Client: The target is a Rieske domain-containing protein from Betaproteobacteria.

Target sequence: MSDLPPPQHWFDVPGAPAPGTLLGLRDTLVDGAACMHTVQTFKLLLLRSGPEVKAYVNRCAHFGVPLAEKQQHLIYTPHTSVSCNVHYAQYRWSDGLCTSGDCEGESLLPIPLEVDAQGHIRIAQDAPTP

Starting minibinder sequence: QSEKEIKLDEIKEIMREIKEGKISSKKEAVDAIKEVNRIIAEMDATEEERRRYNRHMQEGVNIIHKIKKDPNLTDEQAQEMALKQVEEFMRMQ

Backbone model:
């Protein structure tokens, strides 16, 4: 058995759901909230800023562990950053770039989203390649 | 005594330890901020309190990074920063 390289894209993560997968409703997310979400075994973060929702794989760039074990442990500044509760690496809300901590310059893996007129959040069907 | 009051008493004890110099090094100051964050994360909270606690915990993370990045920051300065951070949380209660 060989070591697998770190995933380079969200879809390389074991258990990544198919494009088009429903993730939830935007209206269930409080404006400025960063929420932990799981689709079967796939862990992700949903970050809401007004009408927009962003998603990242819940995988710290440092050791590949979730940023927090429980929602109440997730540390974030609305619209600005989300932090790993294990090593306190800070990730920029807008693009997932690690701006503070041991993994500066590395990034969370973004998951492209589509939000429809009724507020359904889905993984984008035609996700762009990084 | 409620679970919330017990957790607040734990935070007050950490605050006392900082004031008394039992928590005096940079490492101890960082560990104190982390421990207060851990206690806050376990507190029962309304959605509004949760948002306030989350902002406070993030400020603690910012302080830890400042302490770790500044080679000229003294133990006494780190202790003062940690004390101020813990006092601010208690003031919000």
């Amino acid at each position: 058995m060989s070591d697998l390289p770190p995933p380079q894209h969200w879809f390389d993560v074991p258990g990544a759901p198919a494009p088009g997968t429903l993730l939830g409703l935007r209206d269930t997310l409080v404006d400025g909230a960063a929420c932990m979400h799981t689709v079967q075994t796939f862990k992700l973060l949903l970050l809401r800023s007004g009408p927009e929702v962003k998603a990242y794989v819940n995988r710290c760039a440092h050791f590949g562990v979730p940023l927090a074990e429980k929602q109440q442990h997730l540390i974030y500044t609305p619209h600005t950053s989300v932090s790993c509760n294990v090593h306190y690496a800070q990730y920029r809300w807008s693009d997932g770039l690690c701006t503070s901590g041991d993994c500066e310059g590395e990034s969370l893996l973004p998951i492209p989203l589509e939000v429809d007129a009724q507020g359904h959040i889905r993984i984008a069907q035609d996700a762009p390649t990084p | 005594q409620s679970e919330k009051e017990i957790k607040l008493d734990e935070i007050k004890e950490i605050m006392r330890e900082i004031k008394e110099g039992k928590i005096s090094s940079k490492k101890e100051a960082v560990d104190a901020i982390k421990e207060v964050n851990r206690i806050i994360a376990e507190m029962d909270a309304t959605e509004e309190e949760r948002r306030r606690y989350n902002r406070h915990m993030q400020e603690g993370v910012n302080i830890i990074h400042k302490i770790k990045k500044d080679p000229n920051l003294t133990d006494e300065q780190a202790q003062e920063m940690a004390l101020k951070q813990v006092e601010e949380f208690m003031r919000m209660q």

Consultant: All structures and binding effects here are computed predictions, with no experiment to confirm them.

Client: Is the binder mutation Lys34→Asp good or bad for binding?

Consultant: Bad, the predictions say. Lys34, on the binder's second helix, rests against target Tyr88. With aspartate, no reliable complex emerges, perhaps because the short, charged side chain cannot cover the ring as lysine's long stem can. The starting design remains the current lead.

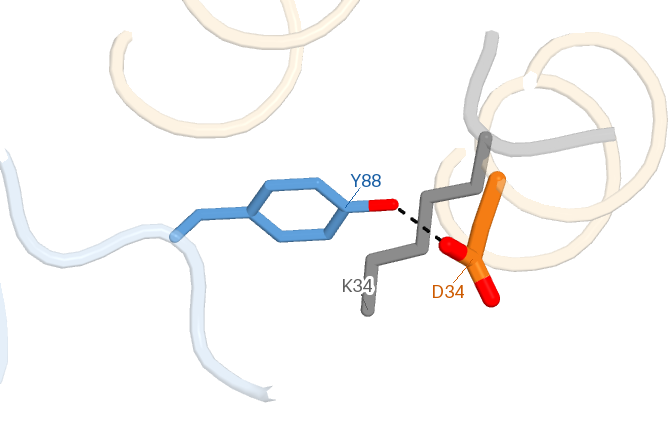
Binder Lys34→Asp beside target Tyr88, with the old side chain gray, the new one orange and the target's residues blue. Dashes in these pictures mark polar contacts in a single prediction; the text follows the consensus of the predictions, so the two can differ.

Client: Does Gln58→Val favour or disfavour binding?

Consultant: It strongly favours predicted binding. On the third helix, Gln58 touches target Ile75 and hydrogen-bonds to target Ser83. Valine gives up that bond but packs against both Ile75 and Tyr76, suggesting that this patch prefers a compact hydrophobic group. The gain comes even though binder His65 loses its packing on target Tyr88 and its bond to target Gln90, and binder Lys69 loses its salt bridge to target Glu104. This design becomes the current lead.

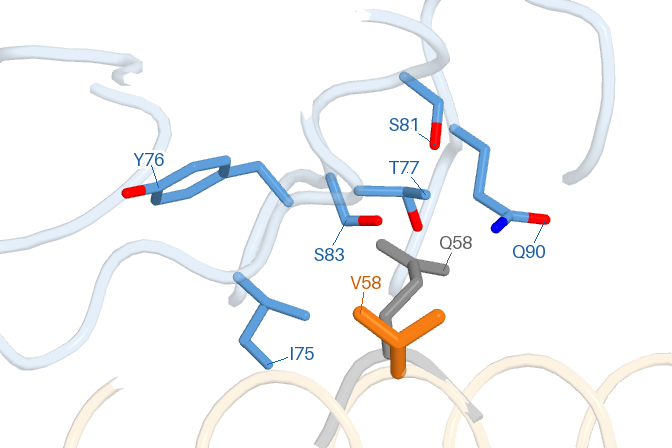
Gln58→Val with target Ile75, Tyr76 and Ser83.

Client: Is binding increased, decreased or unchanged by Ile64→Met?

Consultant: Sharply decreased, as modelled. Ile64, on the third helix, packs against target Tyr88, while the methionine design has no dependable placement. Both residues are hydrophobic, so shape or methionine's flexibility may be the problem. Ile64 stays.

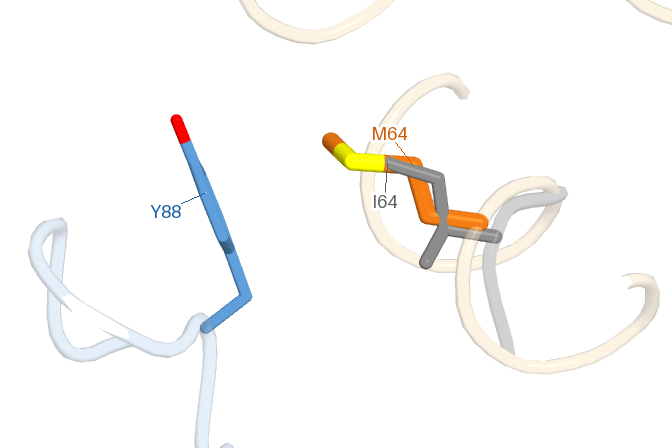
Ile64→Met beside target Tyr88.

Client: After Glu59→Lys, does binding go down?

Consultant: No, it is predicted to stay about level. Neither residue makes a lasting target contact from this third-helix position, which probably explains why reversing the charge matters little. The mutation is not kept.

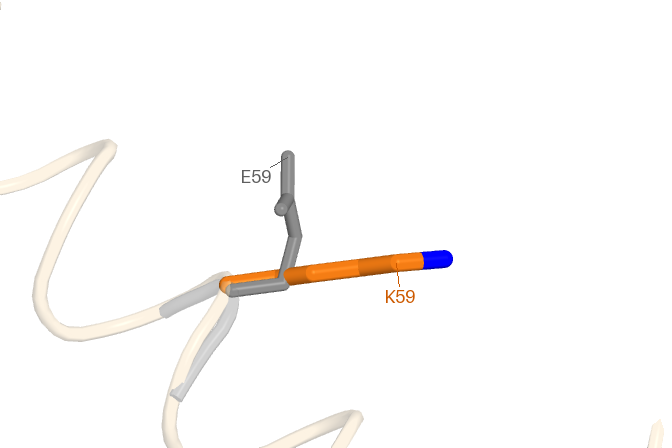
Glu59→Lys, with no target residue near enough to draw.

Client: Do Ile64→Phe and His65→Asn together improve binding?

Consultant: Yes, predicted binding improves. Phe64 packs against target Tyr88 as isoleucine does, now with an aromatic ring. Asn65 keeps histidine's hydrogen bond to the Tyr88 backbone and replaces packing on target Ser100 with hydrogen bonds to Ser100 and target Gln90. Binder Lys34 also gains a bond to the backbone of target Val86. Neither mutation can take the credit alone, and both join Val58 in the current lead.

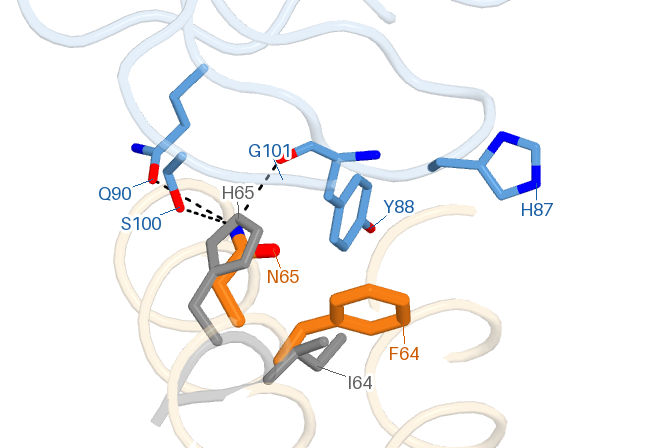
Ile64→Phe and His65→Asn with target Tyr88, Gln90 and Ser100.

Client: Good or bad for binding: Gly60→Tyr with Phe64→Leu?

Consultant: Very bad, by prediction. Gly60, on the third helix, only grazes target Tyr88, and tyrosine there finds no stable partner. Leu64 still touches Tyr88, but binder Asn37 loses its hydrogen bond to that residue, and binder Lys34 loses its bond to target Val86. The fit around Tyr88 seems disturbed, though either mutation could be responsible. Both are dropped.

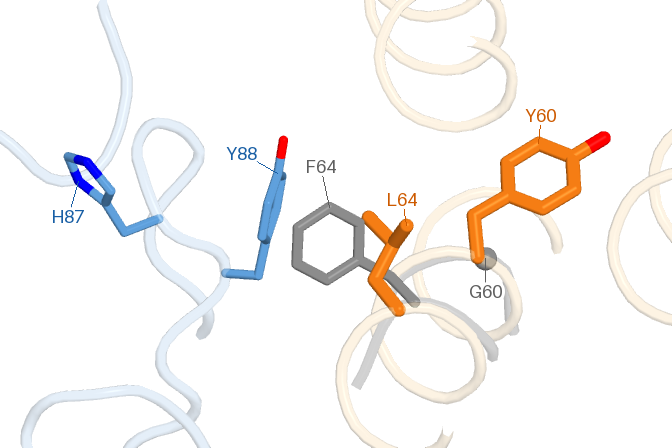
Gly60→Tyr and Phe64→Leu with target His87 and Tyr88.

Client: Does Glu20→Asp favour or disfavour binding?

Consultant: It is expected to do neither. The position lies on the first helix, where neither acid steadily engages the target. The current lead stands.

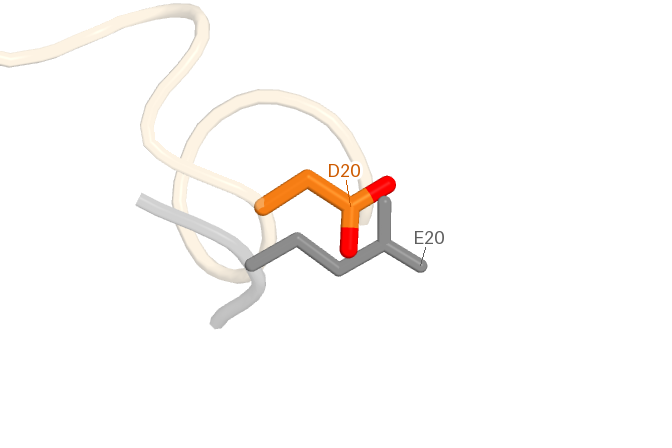
Glu20→Asp, with no target residue within drawing distance.

Client: How would you classify the effect of Ala41→Asp?

Consultant: Predicted binding is greatly decreased. Ala41, on the second helix, sits against target His73 while its backbone hydrogen-bonds to target Gln72. Aspartate gains a salt bridge to target Lys70 and a bond to His73, but the binder shifts and the Gln72 bond goes. Binder Asn37 leaves target Tyr88 for His73, and binder Lys34 lets go of target Val86 and Tyr88. Attractive local contacts apparently cannot repay the disruption elsewhere, so alanine stays.

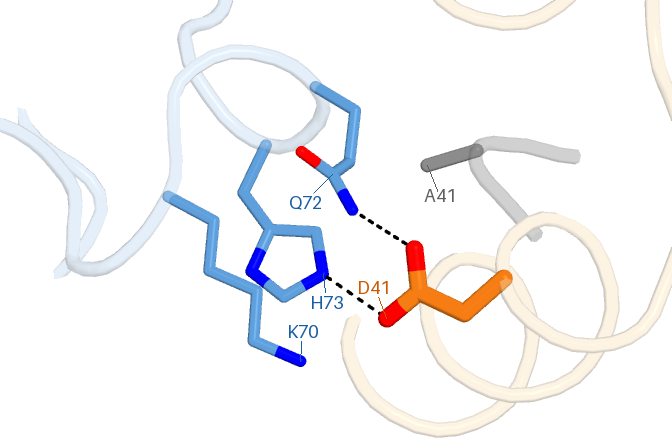
Ala41→Asp with target Lys70, Gln72 and His73, the old binder laid onto the new pose.

Client: Does binding drop with Met57→Arg?

Consultant: No, modelled binding holds roughly steady. Like methionine, arginine at this third-helix position lies against target Ile75, and it adds hydrogen bonds to the backbones of target Gln72 and His73. Meanwhile, binder Arg50 loses contact with Gln72, and binder Asn65 loses its bond to target Gln90. Gains and losses may cancel. Met57 remains.

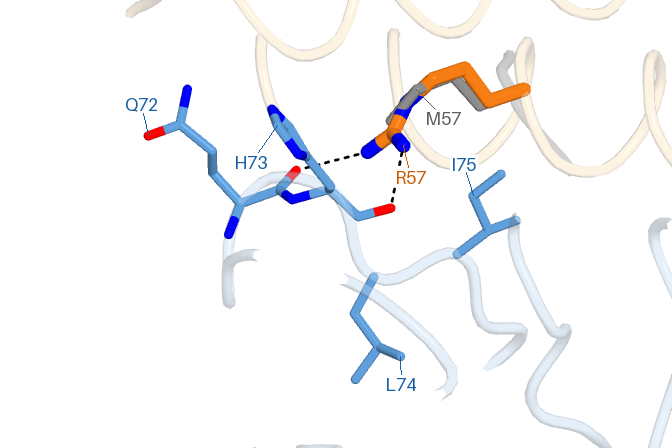
Met57→Arg with target Gln72, His73 and Ile75.

Client: Does Phe64→Gln improve binding?

Consultant: No, it makes predicted binding much worse. Phenylalanine covers target Tyr88, whereas glutamine leaves the binder's placement uncertain. A flexible polar amide is probably a poor partner for that ring, and the methionine result suggests shape matters too. Phe64 stays.

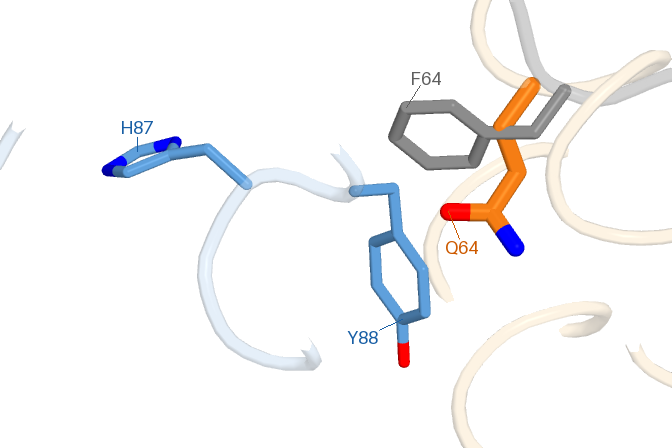
Phe64→Gln with target His87 and Tyr88.

Client: Is Glu42→Pro with Asn65→Gly good or bad?

Consultant: Very bad for predicted binding. Glu42, on the second helix, hydrogen-bonds to target His73, and Asn65 bonds to target Tyr88, Gln90 and Ser100. The new design yields no trustworthy complex. Proline and glycine both lack polar side chains and tend to destabilise helices, so either could be at fault. Neither is kept.

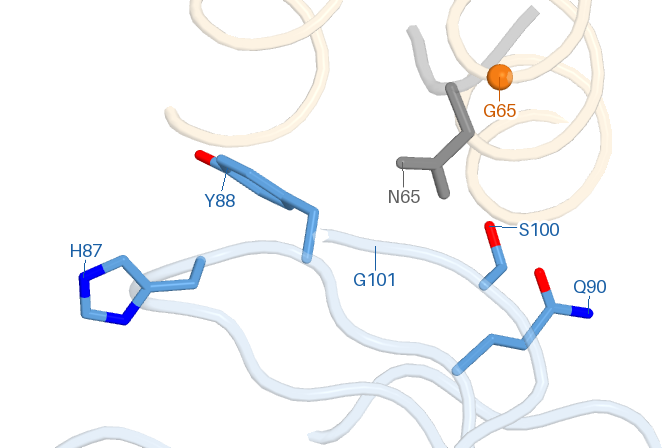
Asn65→Gly with target Tyr88, Gln90 and Ser100.

Client: Would Val61→Glu favour or disfavour binding?

Consultant: It heavily disfavours modelled binding. Val61, on the third helix, nestles among target Ile75, Ser83, Tyr88 and Gln90. Glutamate gives no convincing bound arrangement, plausibly because it pushes a larger, charged group into a snug site with no countercharge. Valine stays.

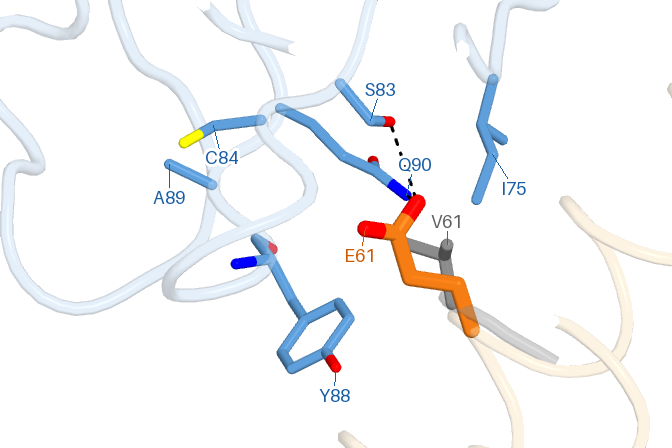
Val61→Glu among target Ile75, Ser83, Tyr88 and Gln90.

Client: With Val58→Phe, is binding increased, decreased or unchanged?

Consultant: Decreased, in the predictions. Phenylalanine keeps valine's contacts with target Ile75 and Tyr76 and also reaches target Thr77 and Ser81. However, binder Arg50 parts from target Gln72, and binder Asn65 loses its bond to target Ser100. The extra bulk may hinder seating elsewhere, so the current lead keeps Val58.

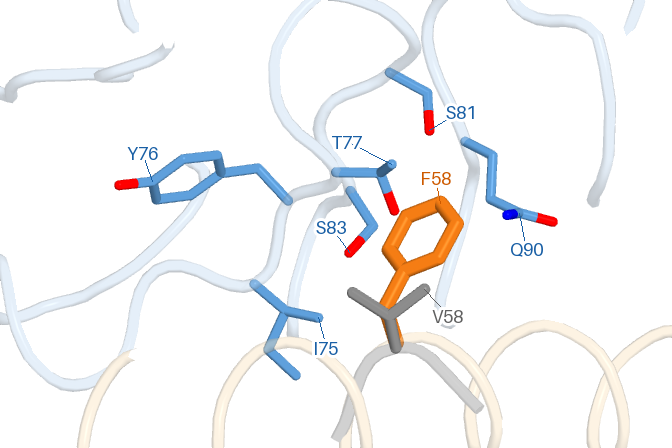
Val58→Phe with target Ile75, Tyr76, Thr77 and Ser81.

Client: After Arg50→Glu, does binding go down?

Consultant: No, it is computed to stay about level. Arg50, on the third helix, leans on target Gln72, while glutamate makes no persistent contact. Binder Asn65 also loses its bond to target Gln90, so both interactions look dispensable. The mutation is not carried forward.

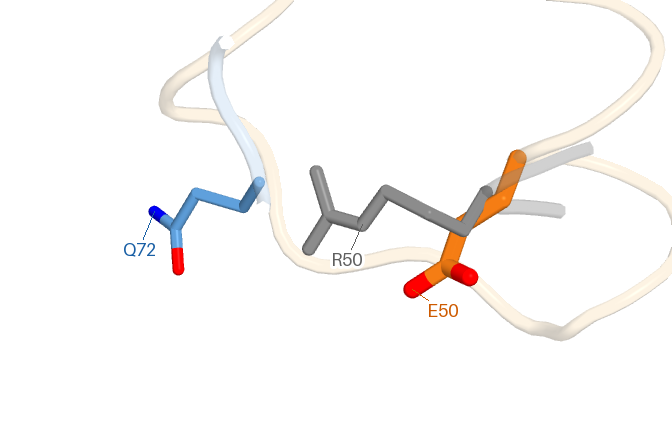
Arg50→Glu beside target Gln72.

Client: Does Val61→Tyr improve binding?

Consultant: No, expected binding is far worse. Valine's close fit against target Ile75, Ser83, Tyr88 and Gln90 gives way to a complex that cannot be placed reliably. Tyrosine, like glutamate, is probably too large and polar for that space. The current lead is unchanged.

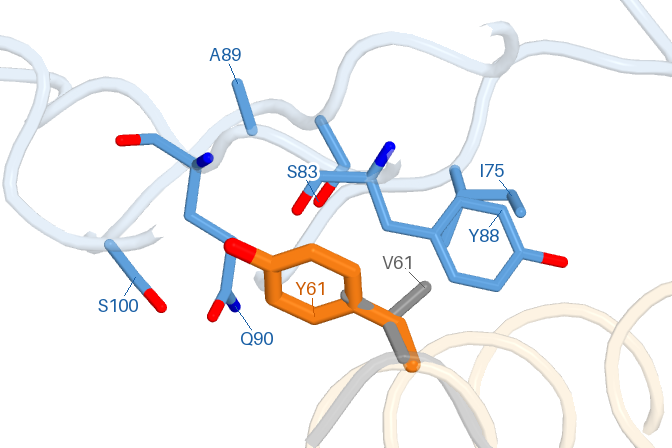
Val61→Tyr among target Ile75, Ser83, Tyr88 and Gln90, the variant laid onto the earlier design's pose.

Client: Good or bad for binding: Glu42→Asp?

Consultant: Good, as predicted. Both acids hydrogen-bond to target His73, so the contacts do not explain the gain. The shorter side chain might sacrifice less freedom in making that bond. Asp42 enters the current lead.

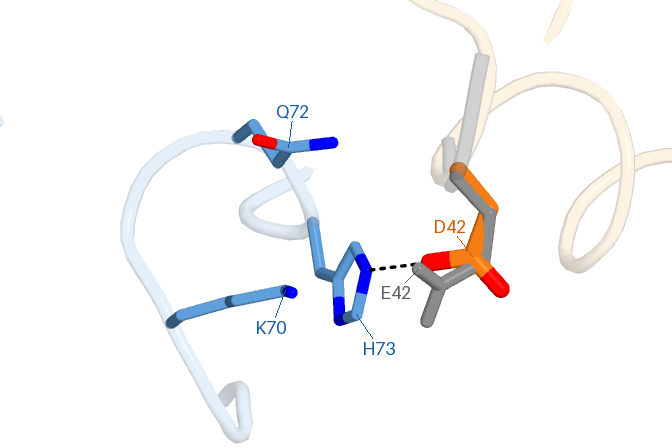
Glu42→Asp with target Lys70, Gln72 and His73.

Client: Do Ala41→Ile and Asn54→Thr together favour or disfavour binding?

Consultant: They strongly disfavour predicted binding. Ala41 sits by target Gln72 and His73, and Asn54, on the third helix, hydrogen-bonds to the backbone of target Tyr76. With both replaced, no clear binding mode appears. Isoleucine may crowd its site, or threonine may fall short of that backbone, but this design cannot separate the two. Both are discarded.

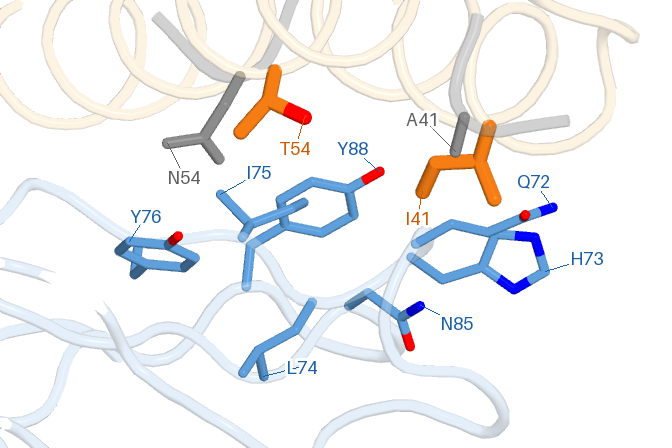
Ala41→Ile and Asn54→Thr with target Gln72, His73, Ile75 and Tyr76.

Client: How would you classify Asp42→Gln?

Consultant: As a large decrease in predicted binding. Aspartate bonds to target His73, while the glutamine design finds no credible docking position. Glutamine can hydrogen-bond and is about as long as the tolerated glutamate, so the missing negative charge is the likelier cause. Asp42 stays.

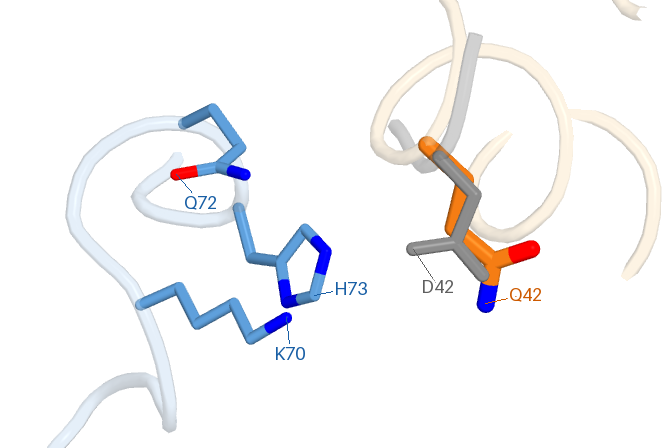
Asp42→Gln with target Lys70, Gln72 and His73.

Client: Which design is best overall?

Consultant: The one carrying Glu42→Asp, Gln58→Val, Ile64→Phe and His65→Asn. It is predicted to bind far better than the start, with a confidently modelled interface.

Final sequence: QSEKEIKLDEIKEIMREIKEGKISSKKEAVDAIKEVNRIIADMDATEEERRRYNRHMVEGVNIFNKIKKDPNLTDEQAQEMALKQVEEFMRMQ

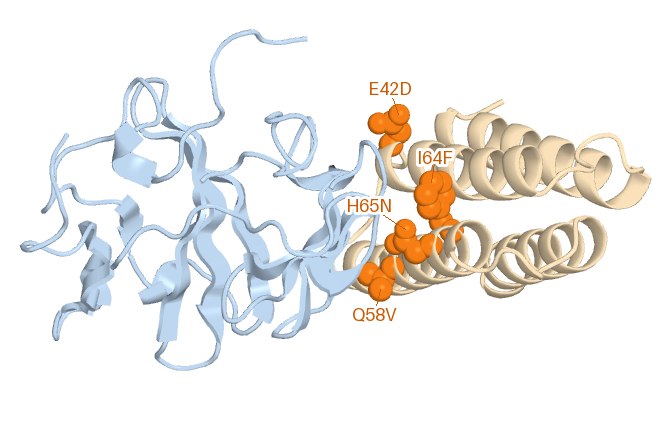
The whole final complex, with the target pale blue, the binder pale orange and side chains that differ from the start as orange spheres.

Client: What does this target want from a binder?

Consultant: The predictions favour a closely fitted hydrophobic strip on the binder's third helix, covering target Ile75, Tyr76 and Tyr88. That means compact valines at 58 and 61, with a long side chain, methionine or arginine, at 57. Phenylalanine at 64 does best, paired with a hydrogen-bonding asparagine at 65.

On the second helix, they favour a small alanine at 41 and an acid at 42, preferably aspartate, facing target His73, with Lys34 lying against target Tyr88. Binder Asn37, Asn54 and Asn62 supply hydrogen bonds to target Tyr88, Tyr76 and Gln90 respectively, although no design isolates their worth. The mutations at binder positions 20, 50 and 59 matter little.

The predictions argue against aspartate at 34 or 41, aromatic bulk at 58 or 61, glutamate at 61, methionine or glutamine at 64, and removing the charge at 42. Extra contacts seem not to pay when they pull the rest of the binder out of place.